The target is an acetyltransferase (GNAT) family protein from Vibrionaceae.

Target sequence: MSIELRPLSPEESGMTFPVFKTYMKPVIEAAFGWDEAFQYHGFTANLQPEWFSWVVSCGHQAGLVCYRQKAESLHIHLLVTFSSQQRQGVASRVITLLKGQACRQNLSLTLSCIKNNHPALHLYRKLGFEVQEEDEHFYNLICYDPCPIHIQ

Starting minibinder sequence: MSYKIEDFENPEILREVVENEIEDEDAELIGQGKTDPDDGPSMAYIFPDGTVLMFRRKGDEVRLIFAVKFDGDPDSAKKQIKFMLKL

Co-folded model of the target and the binder:
């Protein structure tokens, strides 16, 4: 089915933190802790509103993605699939779409994954990401050549 | 600490603190984010009074990400900042 990314309007910028909290708080709290005001300030200070897009699947919102172009990479800061849309390949389709964009711009595709997020890590490895670096809590993942593979 | 949180929005004060006062104030480096060619690395410090200062450095420029006074457990603040450095 079709997937498109629709940039948030300026009026929608306040909607991103509630989504982030709903889907990321359990993972973040388990590894790092969660003070709501502290997390809100960090979120709004580090992630610019213009980097967000709704993930739209078959005409309805299926998730939220935050990504931007850097000098040598297209970087995904956040990818969330809504509960009603999970296990339907939405995340894989978003990644495939962003691989196409990175390919057209001659960029790698990069992201960071919390080490306790095993399902996401499994998905990214299946999609051709490799560990570029790691630290105590994160794998920094990179797809060096995001261009589509011509299937034989 | 002799500065108030709102003072860090002044680029000259922020630069002075980053370049000259962090060690004098016994601030602890919480961590440093990955070097970013476009924005420079992010860095975060916690001061003895619970002030957390996060900023980016690119060449001679220092840009505030946020400053906040955390009243809870300092170890909790450090853990959460390590996450924020990866955002």
């Amino acid at each position: 089915m079709s997937i498109e990314l629709r940039p948030l309007s300026p009026e929608e910028s306040g909607m991103t933190f509630p989504v982030f909290k709903t889907y990321m708080k359990p993972v973040i709290e388990a590894a790092f802790g969660w003070d709501e005001a502290f997390q809100y300030h960090g979120f709004t200070a580090n992630l610019q509103p213009e980097w967000f897009s709704w993930v739209v699947s078959c005409g309805h919102q299926a998730g939220l993605v935050c990504y931007r172009q850097k000098a040598e990479s297209l970087h995904i800061h956040l990818l969330v699939t809504f509960s009603s849309q999970q296990r339907q390949g939405v995340a894989s389709r978003v990644i495939t779409l962003l691989k196409g964009q990175a390919c057209r711009q001659n960029l790698s595709l990069t992201l960071s994954c919390i080490k306790n997020n095993h399902p996401a890590l499994h998905l990214y490895r299946k999609l051709g990401f490799e560990v570029q670096e790691e630290d105590e809590h994160f794998y920094n993942l990179i797809c060096y050549d995001p261009c589509p593979i011509h299937i034989q | 600490m002799s500065y108030k949180i709102e003072d860090f929005e002044n680029p000259e004060i922020l630069r002075e603190v980053v370049e000259n006062e962090i060690e004098d104030e016994d601030a602890e480096l919480i961590g440093q984010g990955k070097t970013d060619p476009d924005d420079g690395p992010s860095m975060a410090y916690i001061f003895p009074d619970g002030t957390v200062l996060m900023f980016r450095r690119k060449g001679d420029e220092v840009r505030l990400i946020f400053a906040v006074k955390f009243d809870g457990d300092p170890d909790s603040a450090k853990k959460q900042i390590k996450f924020m450095l990866k955002l």

Structures and outcomes alike are computed rather than measured, with each effect judged by comparing the scores of predicted interfaces.

Round 1 makes the swap M84I in the binder's third helix, and the variant is superior by the score. Methionine lies against target F38, Q39 and G42, whereas isoleucine keeps F38 and G42. Elsewhere, binder V68 reaches target A37 and binder I65 leaves target A45. The stiffer, branched side chain may suit this shallow surface, although the contacts show no clear gain. This design becomes the baseline.

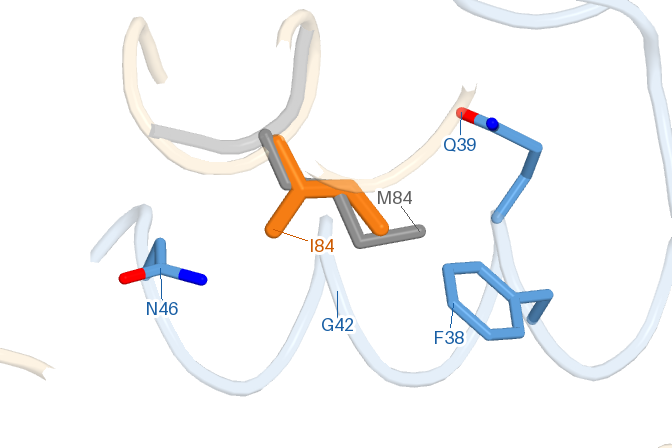
M84I beside target F38, Q39, G42 and N46, with the old side chain gray, the new one orange and target residues blue. Only one of the repeated predictions is pictured each time, with dashes for its possible hydrogen bonds; only those that persist from model to model count as bonds in the text.

In round 2, K82R+F83L+K86R leaves predicted binding about the same. Binder R82 preserves the lysine's packing against target F32 and its salt bridge to E136. Leucine at 83 keeps target I28 and F32 but gives up F20, I114 and F138, while arginine at 86 adds a hydrogen bond to target S112. Binder L87 picks up target F20, so gains may offset losses. The baseline stands.

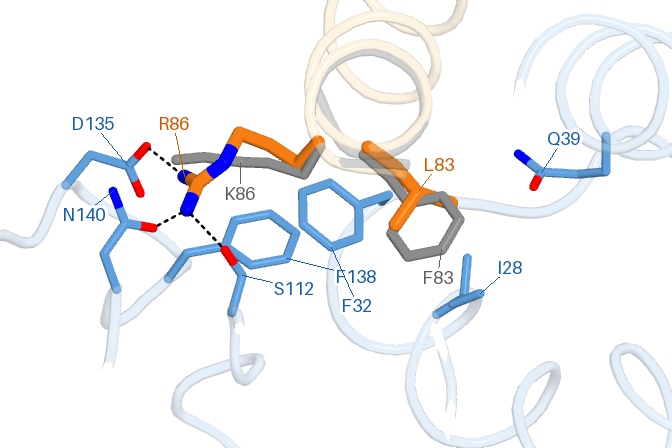
F83L+K86R with target I28, F32, S112, D135, F138 and N140.

Round 3 tries D38K+F66L+I81M, which scores about level with the baseline. Binder D38 only grazes the target, and methionine at 81 meets target F38 as isoleucine does. Leucine at 66 merely brushes target H41, G42 and A45, where the phenyl ring rests, yet the combination shows no net cost. None of these swaps is kept.

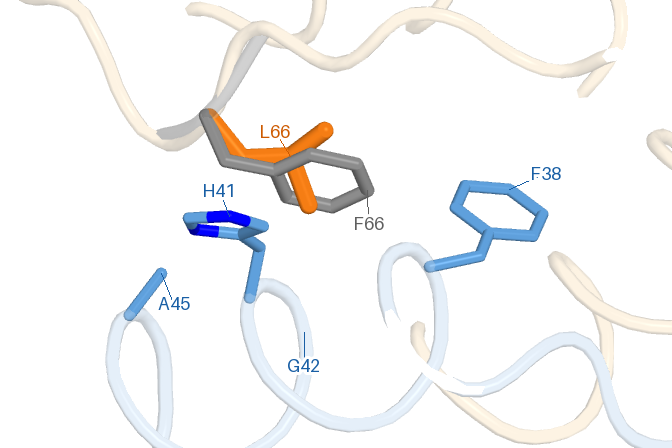
F66L opposite target F38, H41, G42 and A45.

T35H, in round 4, makes no appreciable difference to the score. Neither threonine nor histidine at this binder loop position holds a lasting contact with the target, and the swap is set aside.

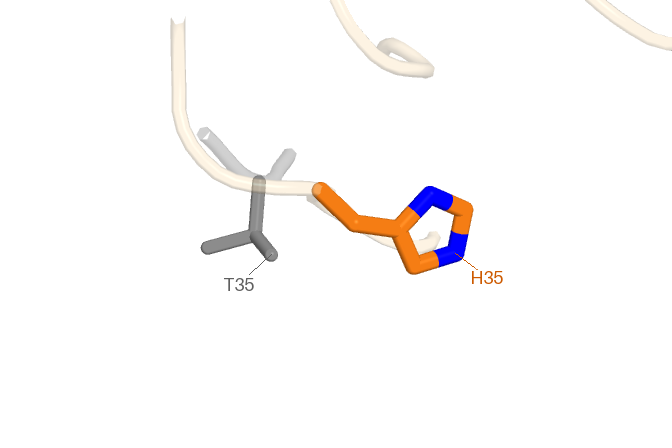
T35H, with no target residue near enough to be drawn.

With D39E in round 5, predicted binding is again essentially unchanged. The binder's aspartate forms a salt bridge with target R68, which the longer glutamate fails to maintain despite its equal charge. That pairing seems to contribute little, and the baseline retains D39.

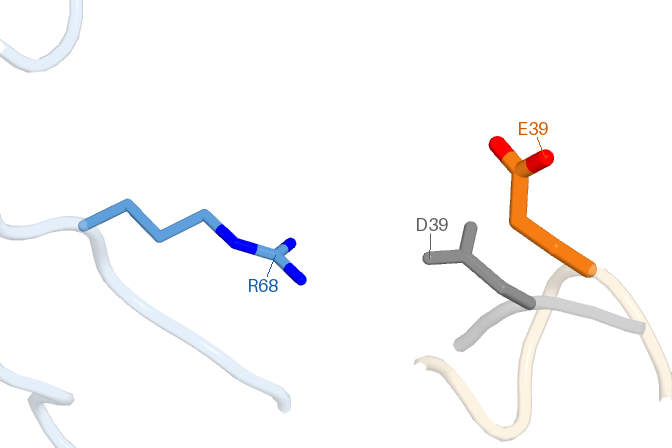
D39E near target R68.

Round 6 introduces F66V on the binder's fourth strand and is predicted to weaken binding greatly. Phenylalanine covers target H41, G42 and A45, but valine reaches only H41. New hydrogen bonds from binder R56 and R63 to target N46 and the A45 backbone do not compensate. Since glycine has no side chain, G42 probably leaves a hollow for a long hydrophobic residue to cover. The leucine tolerated in round 3 may just suffice, though its faint contacts leave this uncertain. F66 stays.

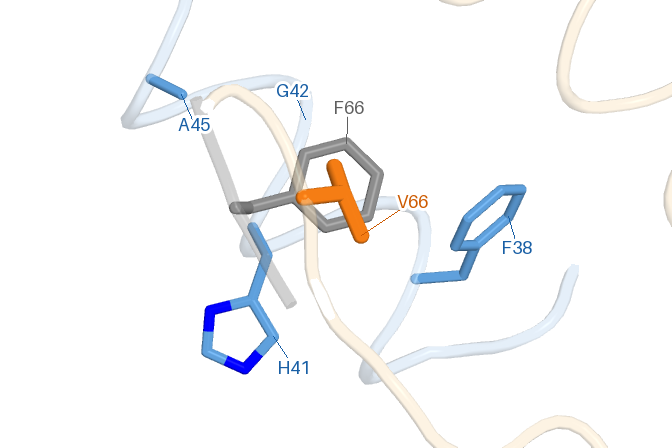
F66V facing target F38, H41, G42 and A45.

Round 7 combines I65V+Q80L+I84S and is neither superior nor inferior by the score. Either residue at binder position 65 only skims target A45 and N46. Leucine at 80 still lies along target G33, W34 and F38, but cannot make glutamine's hydrogen bonds to Q39 and the D35 backbone. Serine at 84 trades packing against target F38 and G42 for a backbone hydrogen bond to N46. These changes may be small or may cancel, and the baseline is retained.

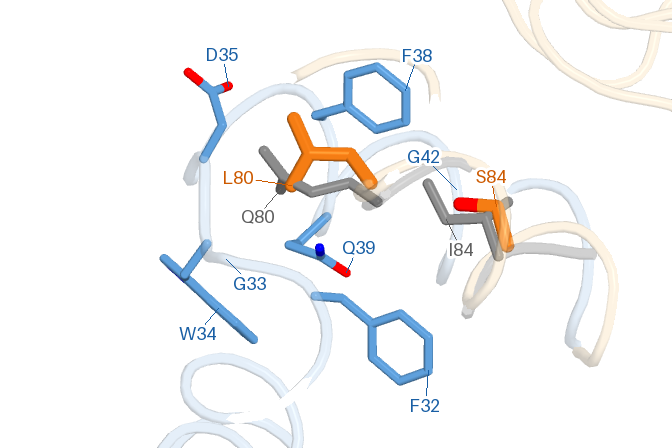
Q80L+I84S among target G33, W34, D35, F38, Q39 and G42.

The swaps of round 8, K34E+T35H+M54Q, are predicted to strengthen binding. None of the three old side chains engages the target steadily in the baseline. Binder Q54 now forms a hydrogen bond with target N46, and binder E34 forms one with target N140, despite sitting near the like charges of E133 and D135. Binder H35 remains free, while binder D38 settles against target K70 and A71. Because T35H alone is neutral, the new polar contacts are a plausible cause, but no single swap can be credited. All three enter the baseline.

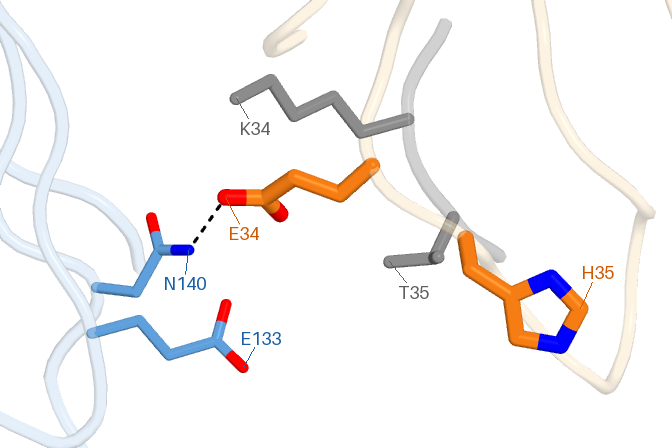
K34E+T35H with target E133 and N140.

In round 9, D38E+D39E+K79P is far inferior by the score. In the baseline, binder D38 meets target K70 and A71, binder D39 pairs with target R68, and binder K79 leans on target F32. The variant cannot be placed reliably on the target, so its contacts are unknown. Proline lacks the backbone amide hydrogen that helices rely on and may distort the third helix, although it is not tested alone. The variant is discarded.

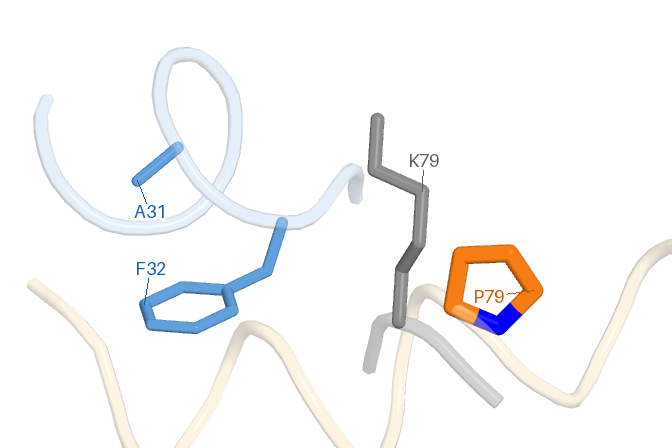
K79P laid onto the earlier design's pose, beside target A31 and F32.

Round 10 places G33Y on the binder's first strand, a change predicted to strengthen binding. Glycine has no lasting contact, and tyrosine only grazes target S112 and N140. The larger changes are nearby: binder H35 now forms hydrogen bonds with target K70 and rests against H75, while binder E34 loses both its bond to target N140 and its proximity to the acidic E133 and D135. The tyrosine may therefore act indirectly, by repositioning the adjoining loop. It is carried forward.

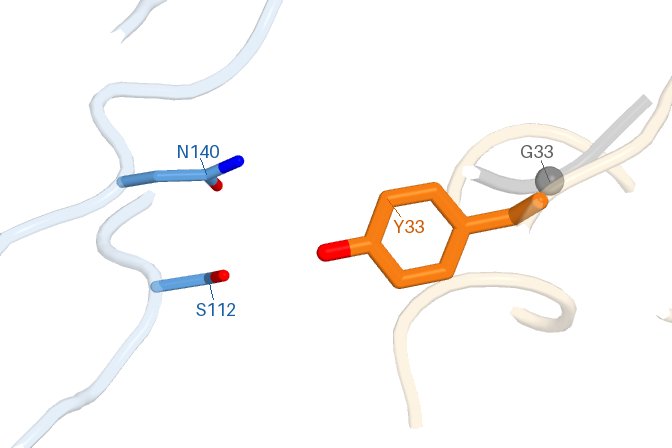
G33Y near target S112 and N140.

I65Y+I84F+L87Y, in round 11, proves far inferior by the score. Binder Y65 still meets target A45, and phenylalanine at 84 adds target F43 and N46. Tyrosine at 87 keeps the backbone hydrogen bond to target H77 but leaves leucine's site at F43, N46 and L47 for a surface including M24, I114 and F138. The larger rings may crowd one another, and the binder loses packing against target H75, K70 and F38 elsewhere. The baseline is unchanged.

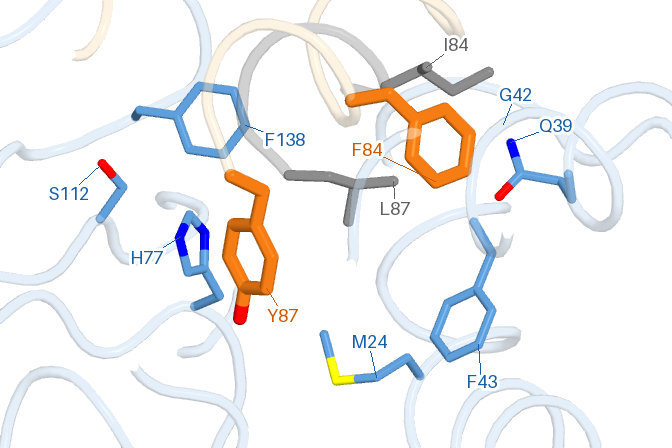
I84F+L87Y amid target M24, Q39, G42, F43, H77, S112 and F138.

Round 12 tests L87M alone, and the score stays about where it is. Methionine at the binder's C terminus loses target N46 but retains F43, L47 and the backbone hydrogen bond to H77. A flexible hydrophobic chain of similar size appears to be an adequate substitute, though the baseline keeps leucine.

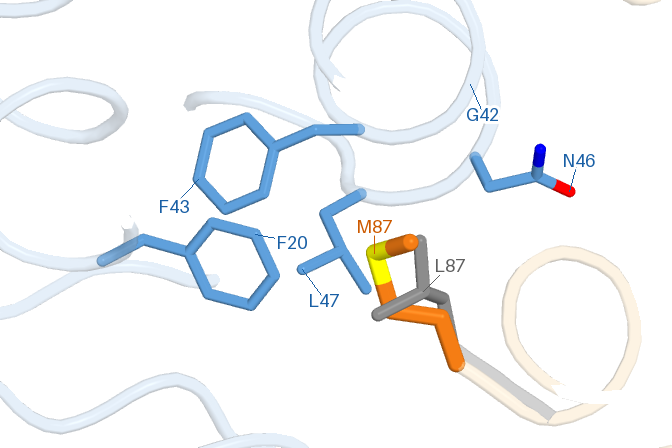
L87M beside target F20, G42, F43, N46 and L47.

Round 13, I65A+I81T+L87M, is predicted to weaken binding. Alanine at 65 scarcely reaches target A45, against which isoleucine packs, and either residue at 81 only brushes target F38. Binder M87 holds target F43 and L47, while binder H35 slips from target H75. Since L87M alone is neutral, the cost probably involves lost hydrophobic bulk at 65, 81 or both. The swaps are dropped.

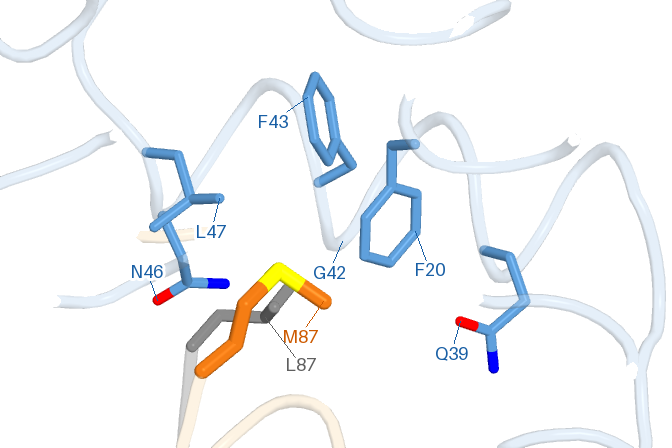
L87M with target F20, Q39, G42, F43, N46 and L47.

In round 14, S76Y gives a design that is inferior by the score. The binder's serine lightly touches target F32, whereas tyrosine lies against G33 and W34 and forms a hydrogen bond to the W34 backbone. These added contacts do not explain the decline, and the only packing lost elsewhere is between binder H35 and target H75. Serine remains.

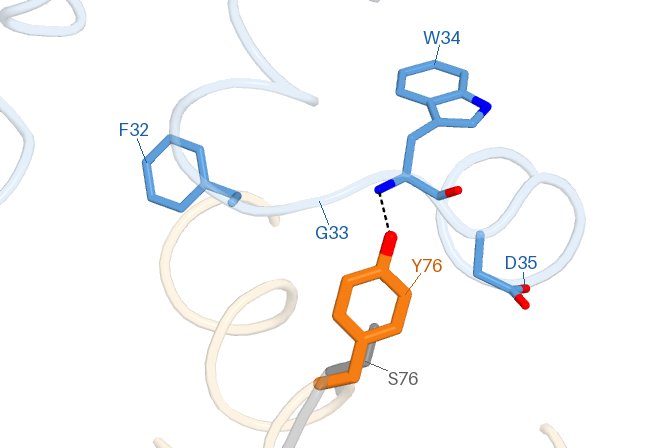
S76Y next to target F32, G33, W34 and D35.

Round 15 applies Q54N+F70L+F83Y, and binding is predicted to weaken. The shorter asparagine at 54 loses the hydrogen bond to target N46, and leucine at 70 keeps target F38 but not D35. Tyrosine at 83 retains all of phenylalanine's neighbours, although its hydroxyl may be poorly suited to so hydrophobic a pocket. The salt bridge from binder D39 to target R68 also disappears. Any of the swaps could contribute, and none is adopted.

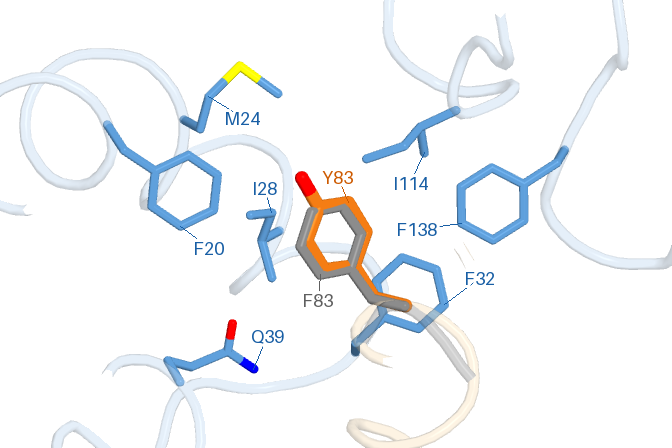
F83Y among target F20, M24, I28, F32, I114 and F138.

With Q54Y+K79R+L87K, round 16 is predicted to weaken binding sharply. Arginine at 79 preserves the contact with target F32, but tyrosine at 54 forfeits the hydrogen bond to target N46. Lysine at 87 touches target L47 and bonds to the H77 backbone while losing F43 and N46, and binder H35 releases target K70 and H75. A charge in a largely hydrophobic site is a plausible cause, though it cannot be separated from the other changes. The baseline holds.

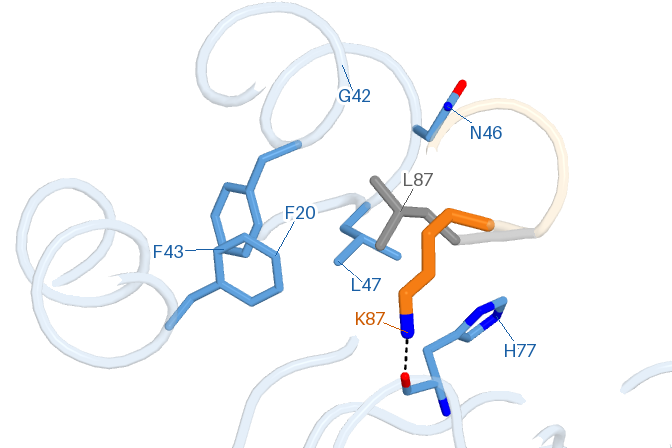
L87K near target F20, G42, F43, N46, L47 and H77.

The best design is the baseline set in round 10, which carries G33Y+K34E+T35H+M54Q+M84I and is far superior to the start by the score.

Final sequence: MSYKIEDFENPEILREVVENEIEDEDAELIGQYEHDPDDGPSMAYIFPDGTVLQFRRKGDEVRLIFAVKFDGDPDSAKKQIKFILKL

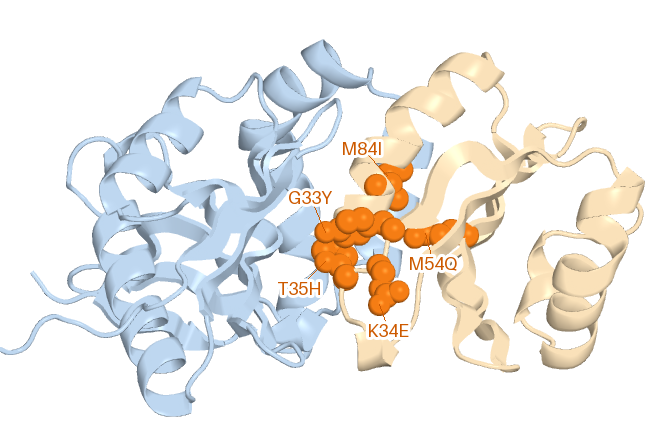
The whole final complex, with the target pale blue, the binder pale orange and side chains that differ from the start as orange spheres.

The predictions favor a binder that wraps hydrophobic side chains around the target helix bearing F38 and G42, using V52, I65, F66, V68, F70 and I84, with particular need for a long side chain at 66. Binder F83 occupies the pocket of target F20, I28, F32, I114 and F138, and leucine or methionine at 87 suits target F43 and L47. Around this core, the preferred design pairs binder Q54 with target N46, binder Q80 with target Q39, and basic residues at 82 and 86 with target E136 and D135. Tyrosine at binder position 33 is also favored, apparently because it helps binder H35 engage target K70 and H75. On the binder, the predictions disfavor valine at 66 and tyrosine at 76. Less certainly, since these swaps come in combinations, they argue against proline in the third helix, smaller residues at 65 and 81, rings at both 84 and 87, lysine at 87 and replacing the glutamine at 54.